# Tuning a minibinder against a VOC family protein

The surface we are looking at belongs to a VOC family protein from Halobacteriales. It is a stretch of strands, a turn and a short helix, where exposed hydrophobic side chains lie among charged ones. A helical minibinder of 91 residues covers it.

Here is the target: MEHTAEIGVSTISHCTLIVGDQEESLQFYTEKLGFEKIEDIPMGDDRWLTVAPSGEAQPRLILRSPDWFGGVDEQRYSGLIGHNPMLGLKVEDCRKAYDELTARGVNFSSEPEETSNGVEAVLEDNEQNQLLLFEEVTKK

And here is the starting binder: SEEEIRAAIKRLAEELAEAWVAVRKTMKNEEKKEKYYGRVAELEARRAKLTAEELKYFYEQLIKALEEAAKIGFAFAYMAEYFARKLERMQ

Co-folded model of the target and the binder:
């Protein structure tokens, strides 16, 4: 039997979030959002730091300091602190998550709203990156 | 001799990469993780004593070791790039 070679992309395994304070962001994503710390490898003055909703979840979020880049690239990427592209976070119950997150002191720039795709809200992380929180439409 | 110094620097780079691999493999075992954090600190202290010329060779060897380690962990490919950028800035 023959096999046809394919481009073997099966998932997006990692996504990078550029952060100004790796430890502060670690605390937000783990203590507020309930993510797990997956990897934490010290590299002198830097660290390889990843978090995810669970140990098997993908993508893993890389909490990366601009210092990693060095030189002129460090300045360029420092501009992403607080301005990272929006990530979408899927939840089973957006209004319940909103109630729990606000009780934990998480700021929302948009409260839960009904849309054609379900219930959506927008929260801000510890460095004011906006994250979409959404609940898909329940099928019958 | 120069050959002996280069061999020692190569071993240091390989040991540091191995220690980082050990940290990653033992993330869920607090006792072993702390042991390997300590090993990393010891090796980093030895690296800090290298001359500028020795440090360039160290980074060359470290990058090779990390590229090999990338076969078992995606993190090590990123770490290899990190040190490649450092080496470039040393011109």
């Amino acid at each position: 039997m023959e096999h046809t070679a394919e481009i073997g992309v099966s998932t997006i395994s990692h996504c990078t979030l550029i952060v100004g304070d790796q430890e502060e962001s670690l605390q937000f994503y783990t203590e507020k959002l309930g993510f797990e710390k997956i990897e934490d490898i010290p590299m002198g003055d830097d660290r390889w730091l990843t978090v995810a909703p669970s140990g098997e979840a993908q993508p893993r979020l890389i909490l990366r300091s601009p210092d990693w880049f060095g030189g002129v690239d460090e300045q360029r990427y420092s501009g992403l602190i607080g301005h990272n592209p929006m990530l979408g976070l899927k939840v089973e119950d957006c209004r319940k998550a909103y109630d729990e997150l606000t009780a934990r002191g998480v700021n929302f720039s948009s409260e839960p709203e009904e849309t054609s795709n379900g219930v959506e809200a927008v929260l801000e992380d510890n460095e004011q990156n906006q994250l979409l929180l959404f609940e898909e439409v329940t099928k019958k | 001799s120069e050959e002996e110094i280069r061999a020692a620097i190569k071993r240091l780079a390989e040991e540091l990469a191995e220690a980082w691999v050990a940290v990653r493999k033992t993330m869920k075992n607090e006792e072993k993780k702390e042991k390997y954090y300590g090993r990393v600190a010891e090796l980093e202290a030895r690296r800090a004593k290298l001359t500028a010329e020795e440090l360039k060779y160290f980074y060359e060897q470290l990058i090779k070791a990390l590229e090999e380690a990338a076969k078992i962990g995606f993190a090590f490919a990123y770490m290899a790039e990190y040190f490649a950028r450092k080496l470039e800035r040393m011109q």

All the structures are models, and every effect on binding is computed from them, not measured. Each variant makes substitutions in the template, our best binder so far, and is compared with it.

## 1. Glu44Leu

We begin in binder helix 2, where Glu44 grazes target Met43 and Gly44. With leucine, predicted affinity decreases sharply. The model finds no reliable placement, and so faint an original contact hardly explains why.

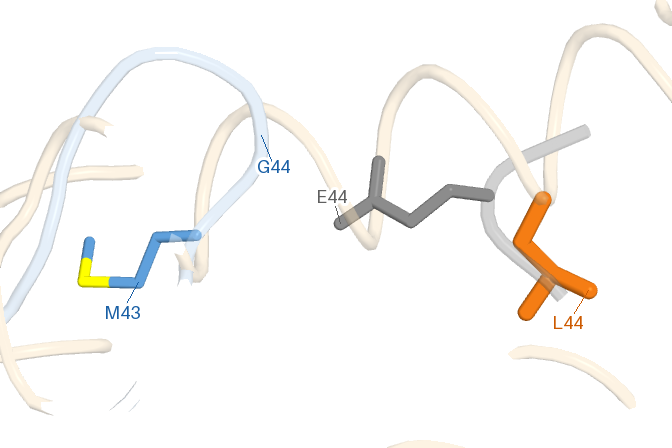
Glu44Leu laid onto the earlier pose near target Met43 and Gly44, with the old side chain gray, the new one orange and target residues blue. Here and below, any dashes link polar atoms that lie close in one sampled model; the discussion ignores those that don't recur across predictions.

## 2. Ala75Tyr

Ala75, in binder helix 4, rests against target Trp48. Tyrosine makes predicted binding much weaker. The pose becomes uncertain, perhaps because a rigid ring cannot fit where a methyl group sat.

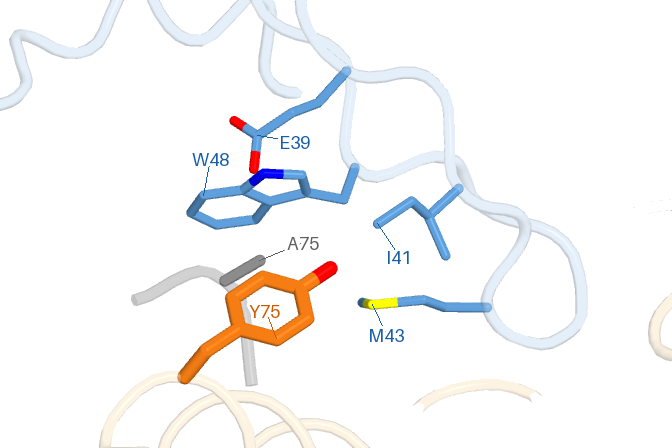
Ala75Tyr among target Glu39, Ile41, Met43 and Trp48.

## 3. Arg24Glu + Phe74Tyr

In binder helix 1, Arg24 forms a salt bridge with target Glu39, touches Ile41 and sits near the like-charged Arg60. Phe74, in helix 4, meets target His14. Predicted affinity is essentially unchanged. The Ile41 and His14 contacts survive, but Glu24 faces a like charge in target Glu39, which binder Met27 no longer touches. The salt bridge seems dispensable, although the substitutions could offset each other.

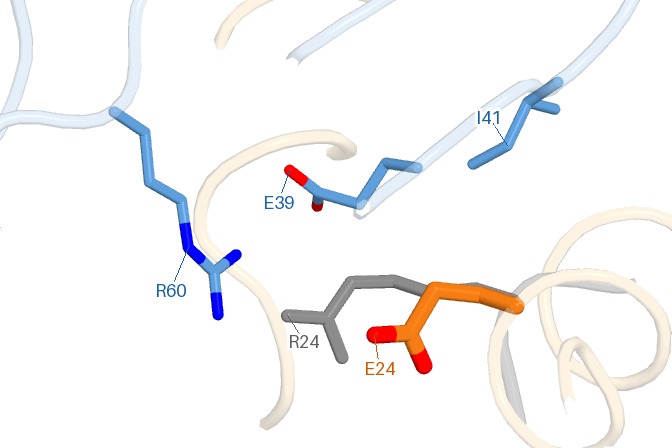
Arg24Glu beside target Glu39, Ile41 and Arg60.

## 4. Phe76Trp

Phe76, in binder helix 4, leans on target Ile41. Tryptophan brings a large decrease in predicted affinity. No dependable pose emerges, suggesting that the larger ring overfills this space.

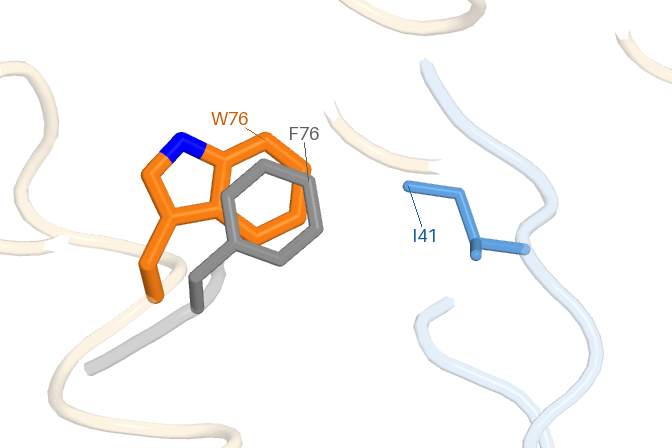
Phe76Trp next to target Ile41.

## 5. Arg89His

Near the end of binder helix 4, Arg89 brushes target Phe69, Gly70 and Gly71. Predicted binding holds about level. Histidine makes no lasting contact, so this edge probably contributes little here. The template stays.

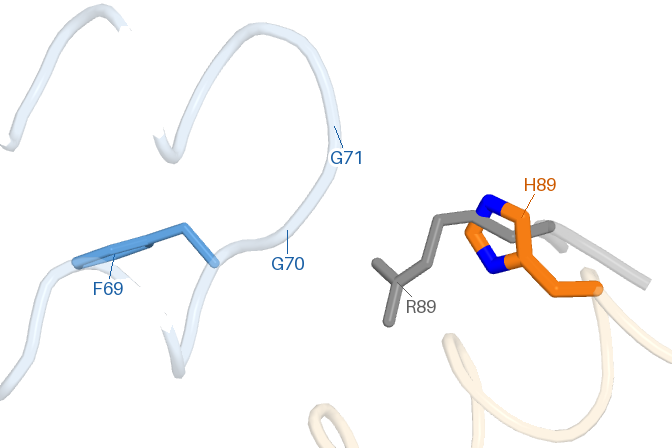
Arg89His near target Phe69, Gly70 and Gly71.

## 6. Arg24His + Phe83Tyr

Binder Arg24 pairs with target Glu39 near Ile41 and Arg60, while Phe83, in helix 4, just reaches target Met43. Predicted affinity increases, and this becomes the template. His24 lies against Glu39 and Ile41 without the charge conflict with Arg60, and Tyr83 settles onto Met43. Either change could help, and we cannot divide the credit.

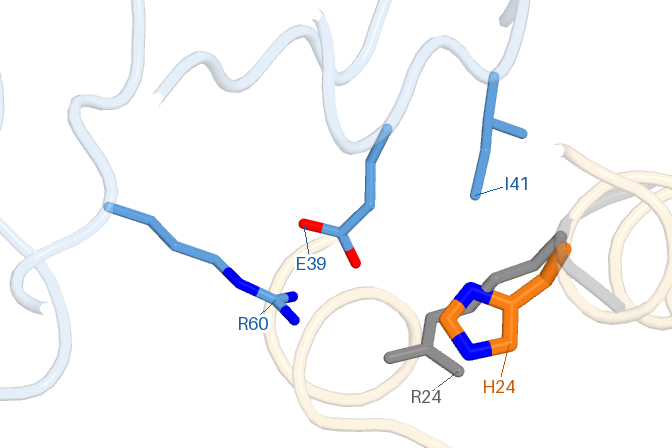
Arg24His beside target Glu39, Ile41 and Arg60.

## 7. Tyr82Lys

Tyr82, in binder helix 4, touches target Met43 and Trp68. With lysine, predicted affinity is about the same. Lys82 retains both neighbors, adding a salt bridge to target Asp46 and a hydrogen bond to the Trp68 backbone, while binder Met79 reaches target Trp48. These gains may only compensate for the lost ring. We keep tyrosine.

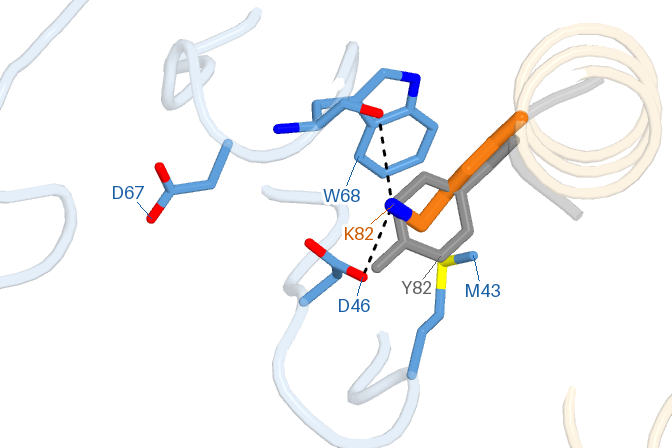
Tyr82Lys among target Met43, Asp46, Asp67 and Trp68.

## 8. Trp20Gln

Trp20, in binder helix 1, covers target Ile41 and Met43 and hydrogen bonds to the Pro42 backbone. Predicted binding is stronger with glutamine, so we carry it forward. Gln20 gives up Met43 but keeps the rest. Binder Val40 now meets target Pro42, and binder Tyr82 and Tyr83 hydrogen bond to the backbone of target Met43 and Gly44, respectively. A slimmer side chain may let these neighbors seat better.

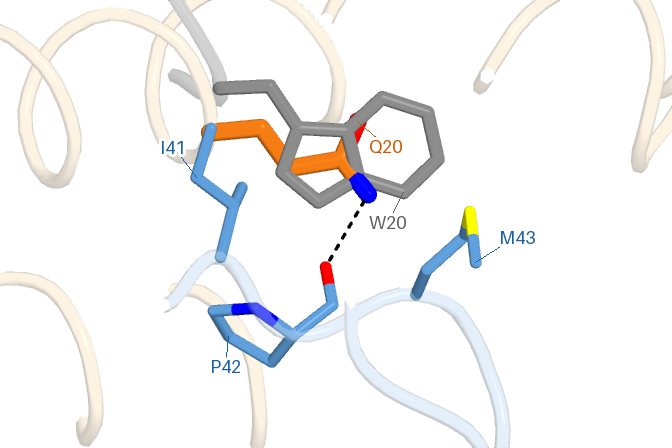
Trp20Gln beside target Ile41, Pro42 and Met43.

## 9. Glu44Gln

In this template, binder Glu44 hydrogen bonds to the backbone of target Gly44. Predicted affinity decreases with glutamine. The amide only skims target Pro42, Met43 and Gly44. Binder Tyr83 also loses its bond to Gly44, and binder Tyr78 leaves target Trp68. The carboxylate may help position the binder against this turn.

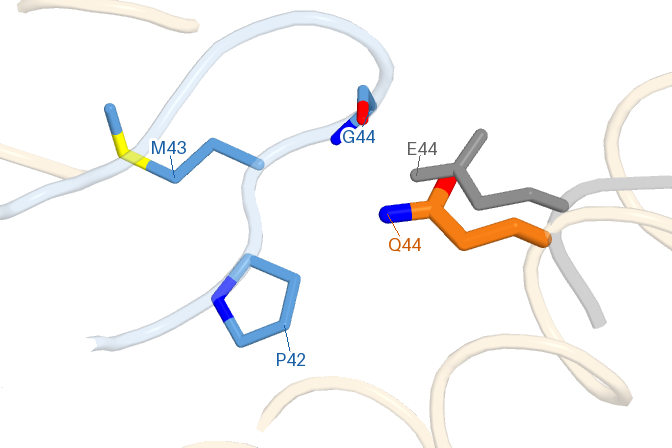
Glu44Gln near target Pro42, Met43 and Gly44.

## 10. His24Glu + Met27Gln

Binder His24 touches target Glu39 and Ile41, and Met27, in the following loop, lies across target Glu39 and Asp40. The pair makes predicted binding far weaker. The placement is now unreliable. Glu24 was tolerated in variant 3, so losing methionine is a suspect, but the template has also changed and neither substitution is tested alone.

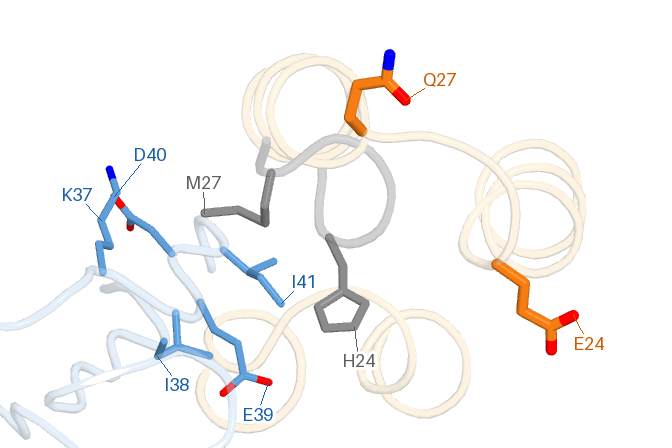
His24Glu + Met27Gln laid onto the earlier pose along target Lys37 to Ile41.

## 11. Glu44Trp

We return to binder Glu44 and its bond to the target Gly44 backbone. With tryptophan, predicted affinity decreases steeply. The binder shifts, and Trp44 finds no stable partner. Binder Tyr82, Tyr83 and Arg85 lose their backbone bonds to target Met43, Gly44 and Phe69, respectively. Bulk probably compounds the loss of the carboxylate.

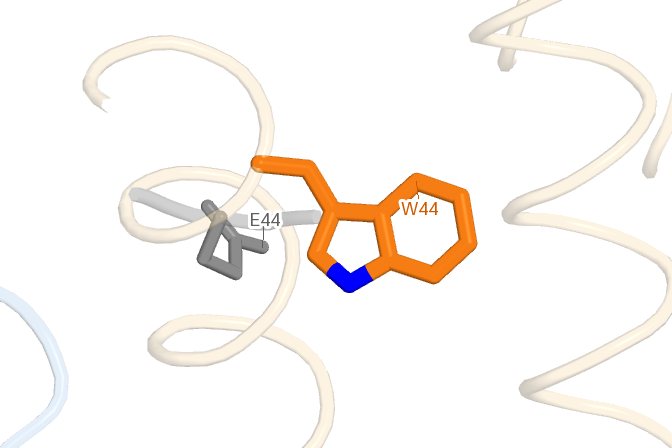
Glu44Trp with the old binder laid onto the new pose, and no target residue close enough to draw.

## 12. Gln20Asn

Binder Gln20 touches target Ile41 and bonds to the Pro42 backbone. Asparagine is one methylene shorter, and predicted binding is much weaker. Asn20 still meets Ile41 but loses the hydrogen bond, which tryptophan and glutamine both made, so reach seems to matter. Binder Glu44 also releases target Gly44, and binder Arg85 loses its contact with target Phe69 and its salt bridge to Asp73.

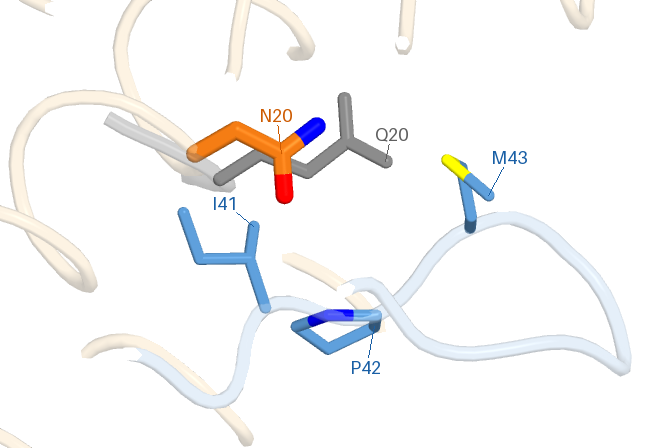
Gln20Asn beside target Ile41, Pro42 and Met43.

## 13. Ala75Lys

Next is binder Ala75 again, against target Trp48. Lysine leaves predicted affinity roughly where it was. It touches target Trp48 and Ile41 and forms a salt bridge with Glu39, which binder His24 stops contacting. A flexible chain apparently fits where tyrosine does not, but may simply trade one contact for another. Alanine stays.

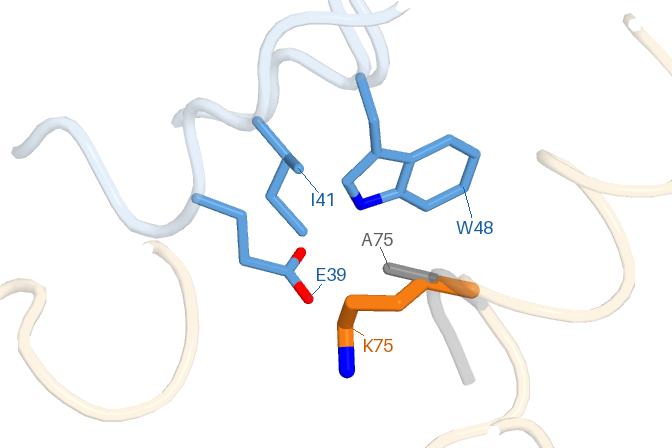
Ala75Lys among target Glu39, Ile41 and Trp48.

## 14. Lys33Arg + Glu44Ser

In binder helix 2, Lys33 sits near the like-charged target Lys37, and Glu44 bonds to target Gly44. Predicted binding is weaker. Neither new residue holds a contact. Binder Tyr83 loses its bond to target Gly44, and binder Arg85 lets go of target Phe69. The other results at position 44 point toward the serine, though arginine may share the blame.

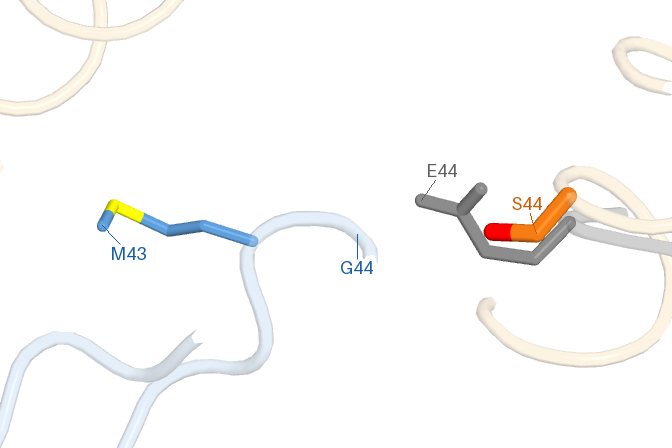
Glu44Ser near target Met43 and Gly44.

## 15. Phe76Thr

Binder Phe76 rests on target Ile41. With threonine, predicted affinity decreases. Thr76 keeps no consistent contact, and binder Tyr83 loses its bond to target Gly44. Threonine looks too small and tryptophan too large, suggesting a space suited to phenylalanine.

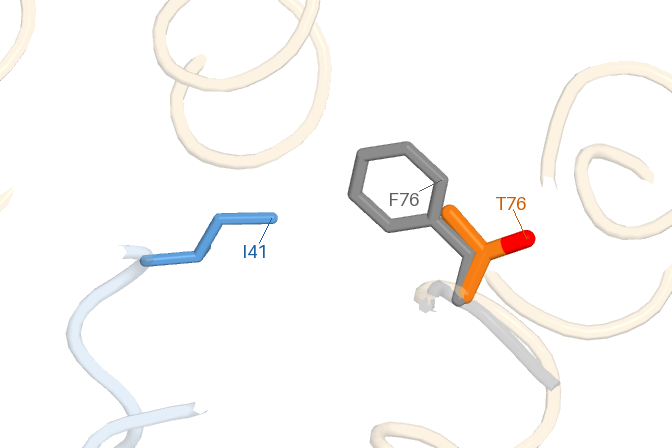
Phe76Thr next to target Ile41.

## 16. Tyr78Glu

Tyr78, in binder helix 4, contacts target Trp48 and Trp68. Glutamate brings a large increase in predicted affinity, and we adopt it. Glu78 stays against Trp48 and forms a salt bridge with target Arg64, a likely source of the gain. Binder Val23 also reaches target Ile41. Binder Glu44 loses its bond to target Gly44, so that bond alone cannot explain the preference for Glu44.

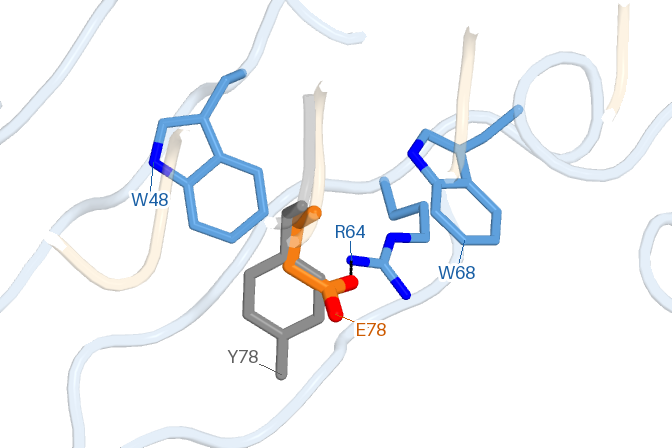
Tyr78Glu among target Trp48, Arg64 and Trp68.

## What this target asks of a binder

The best design carries Trp20Gln + Arg24His + Tyr78Glu + Phe83Tyr. Its interface is confidently modelled, and its predicted binding is much stronger than at the start.

Here is its sequence: SEEEIRAAIKRLAEELAEAQVAVHKTMKNEEKKEKYYGRVAELEARRAKLTAEELKYFYEQLIKALEEAAKIGFAFAEMAEYYARKLERMQ

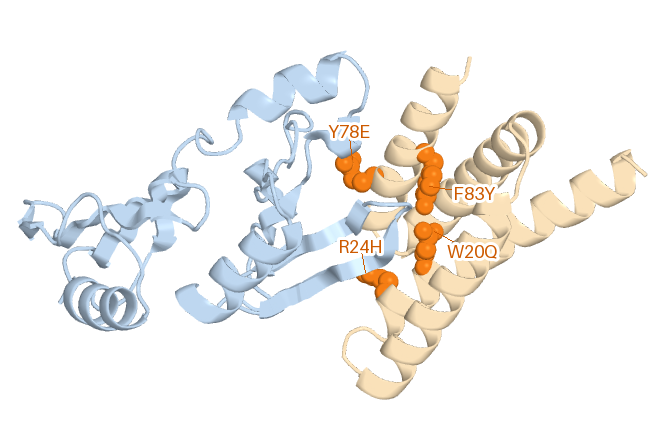
The final complex, with the target pale blue, the binder pale orange and side chains that differ from the start as orange spheres.

The predictions favor a fitted hydrophobic center, with binder Phe76 on target Ile41, binder Met79 across target Ile41, Met43 and Trp48, and alanine or a flexible lysine at binder position 75.

Around that center, they favor polar groups with the reach to meet a partner. Binder Gln20 bonds to the target Pro42 backbone, binder Glu78 pairs with target Arg64, and binder Tyr82 and Tyr83 engage the backbone at target Met43 and Gly44. Binder His24 and Met27 cover target Glu39, and binder Arg85 pairs with target Asp73.

The predictions argue against larger rings at binder positions 75 and 76, short side chains at 20 and 76, and replacing binder Glu44. Added salt bridges deserve case-by-case judgment, since those from lysine at binder positions 75 and 82 bring no predicted gain.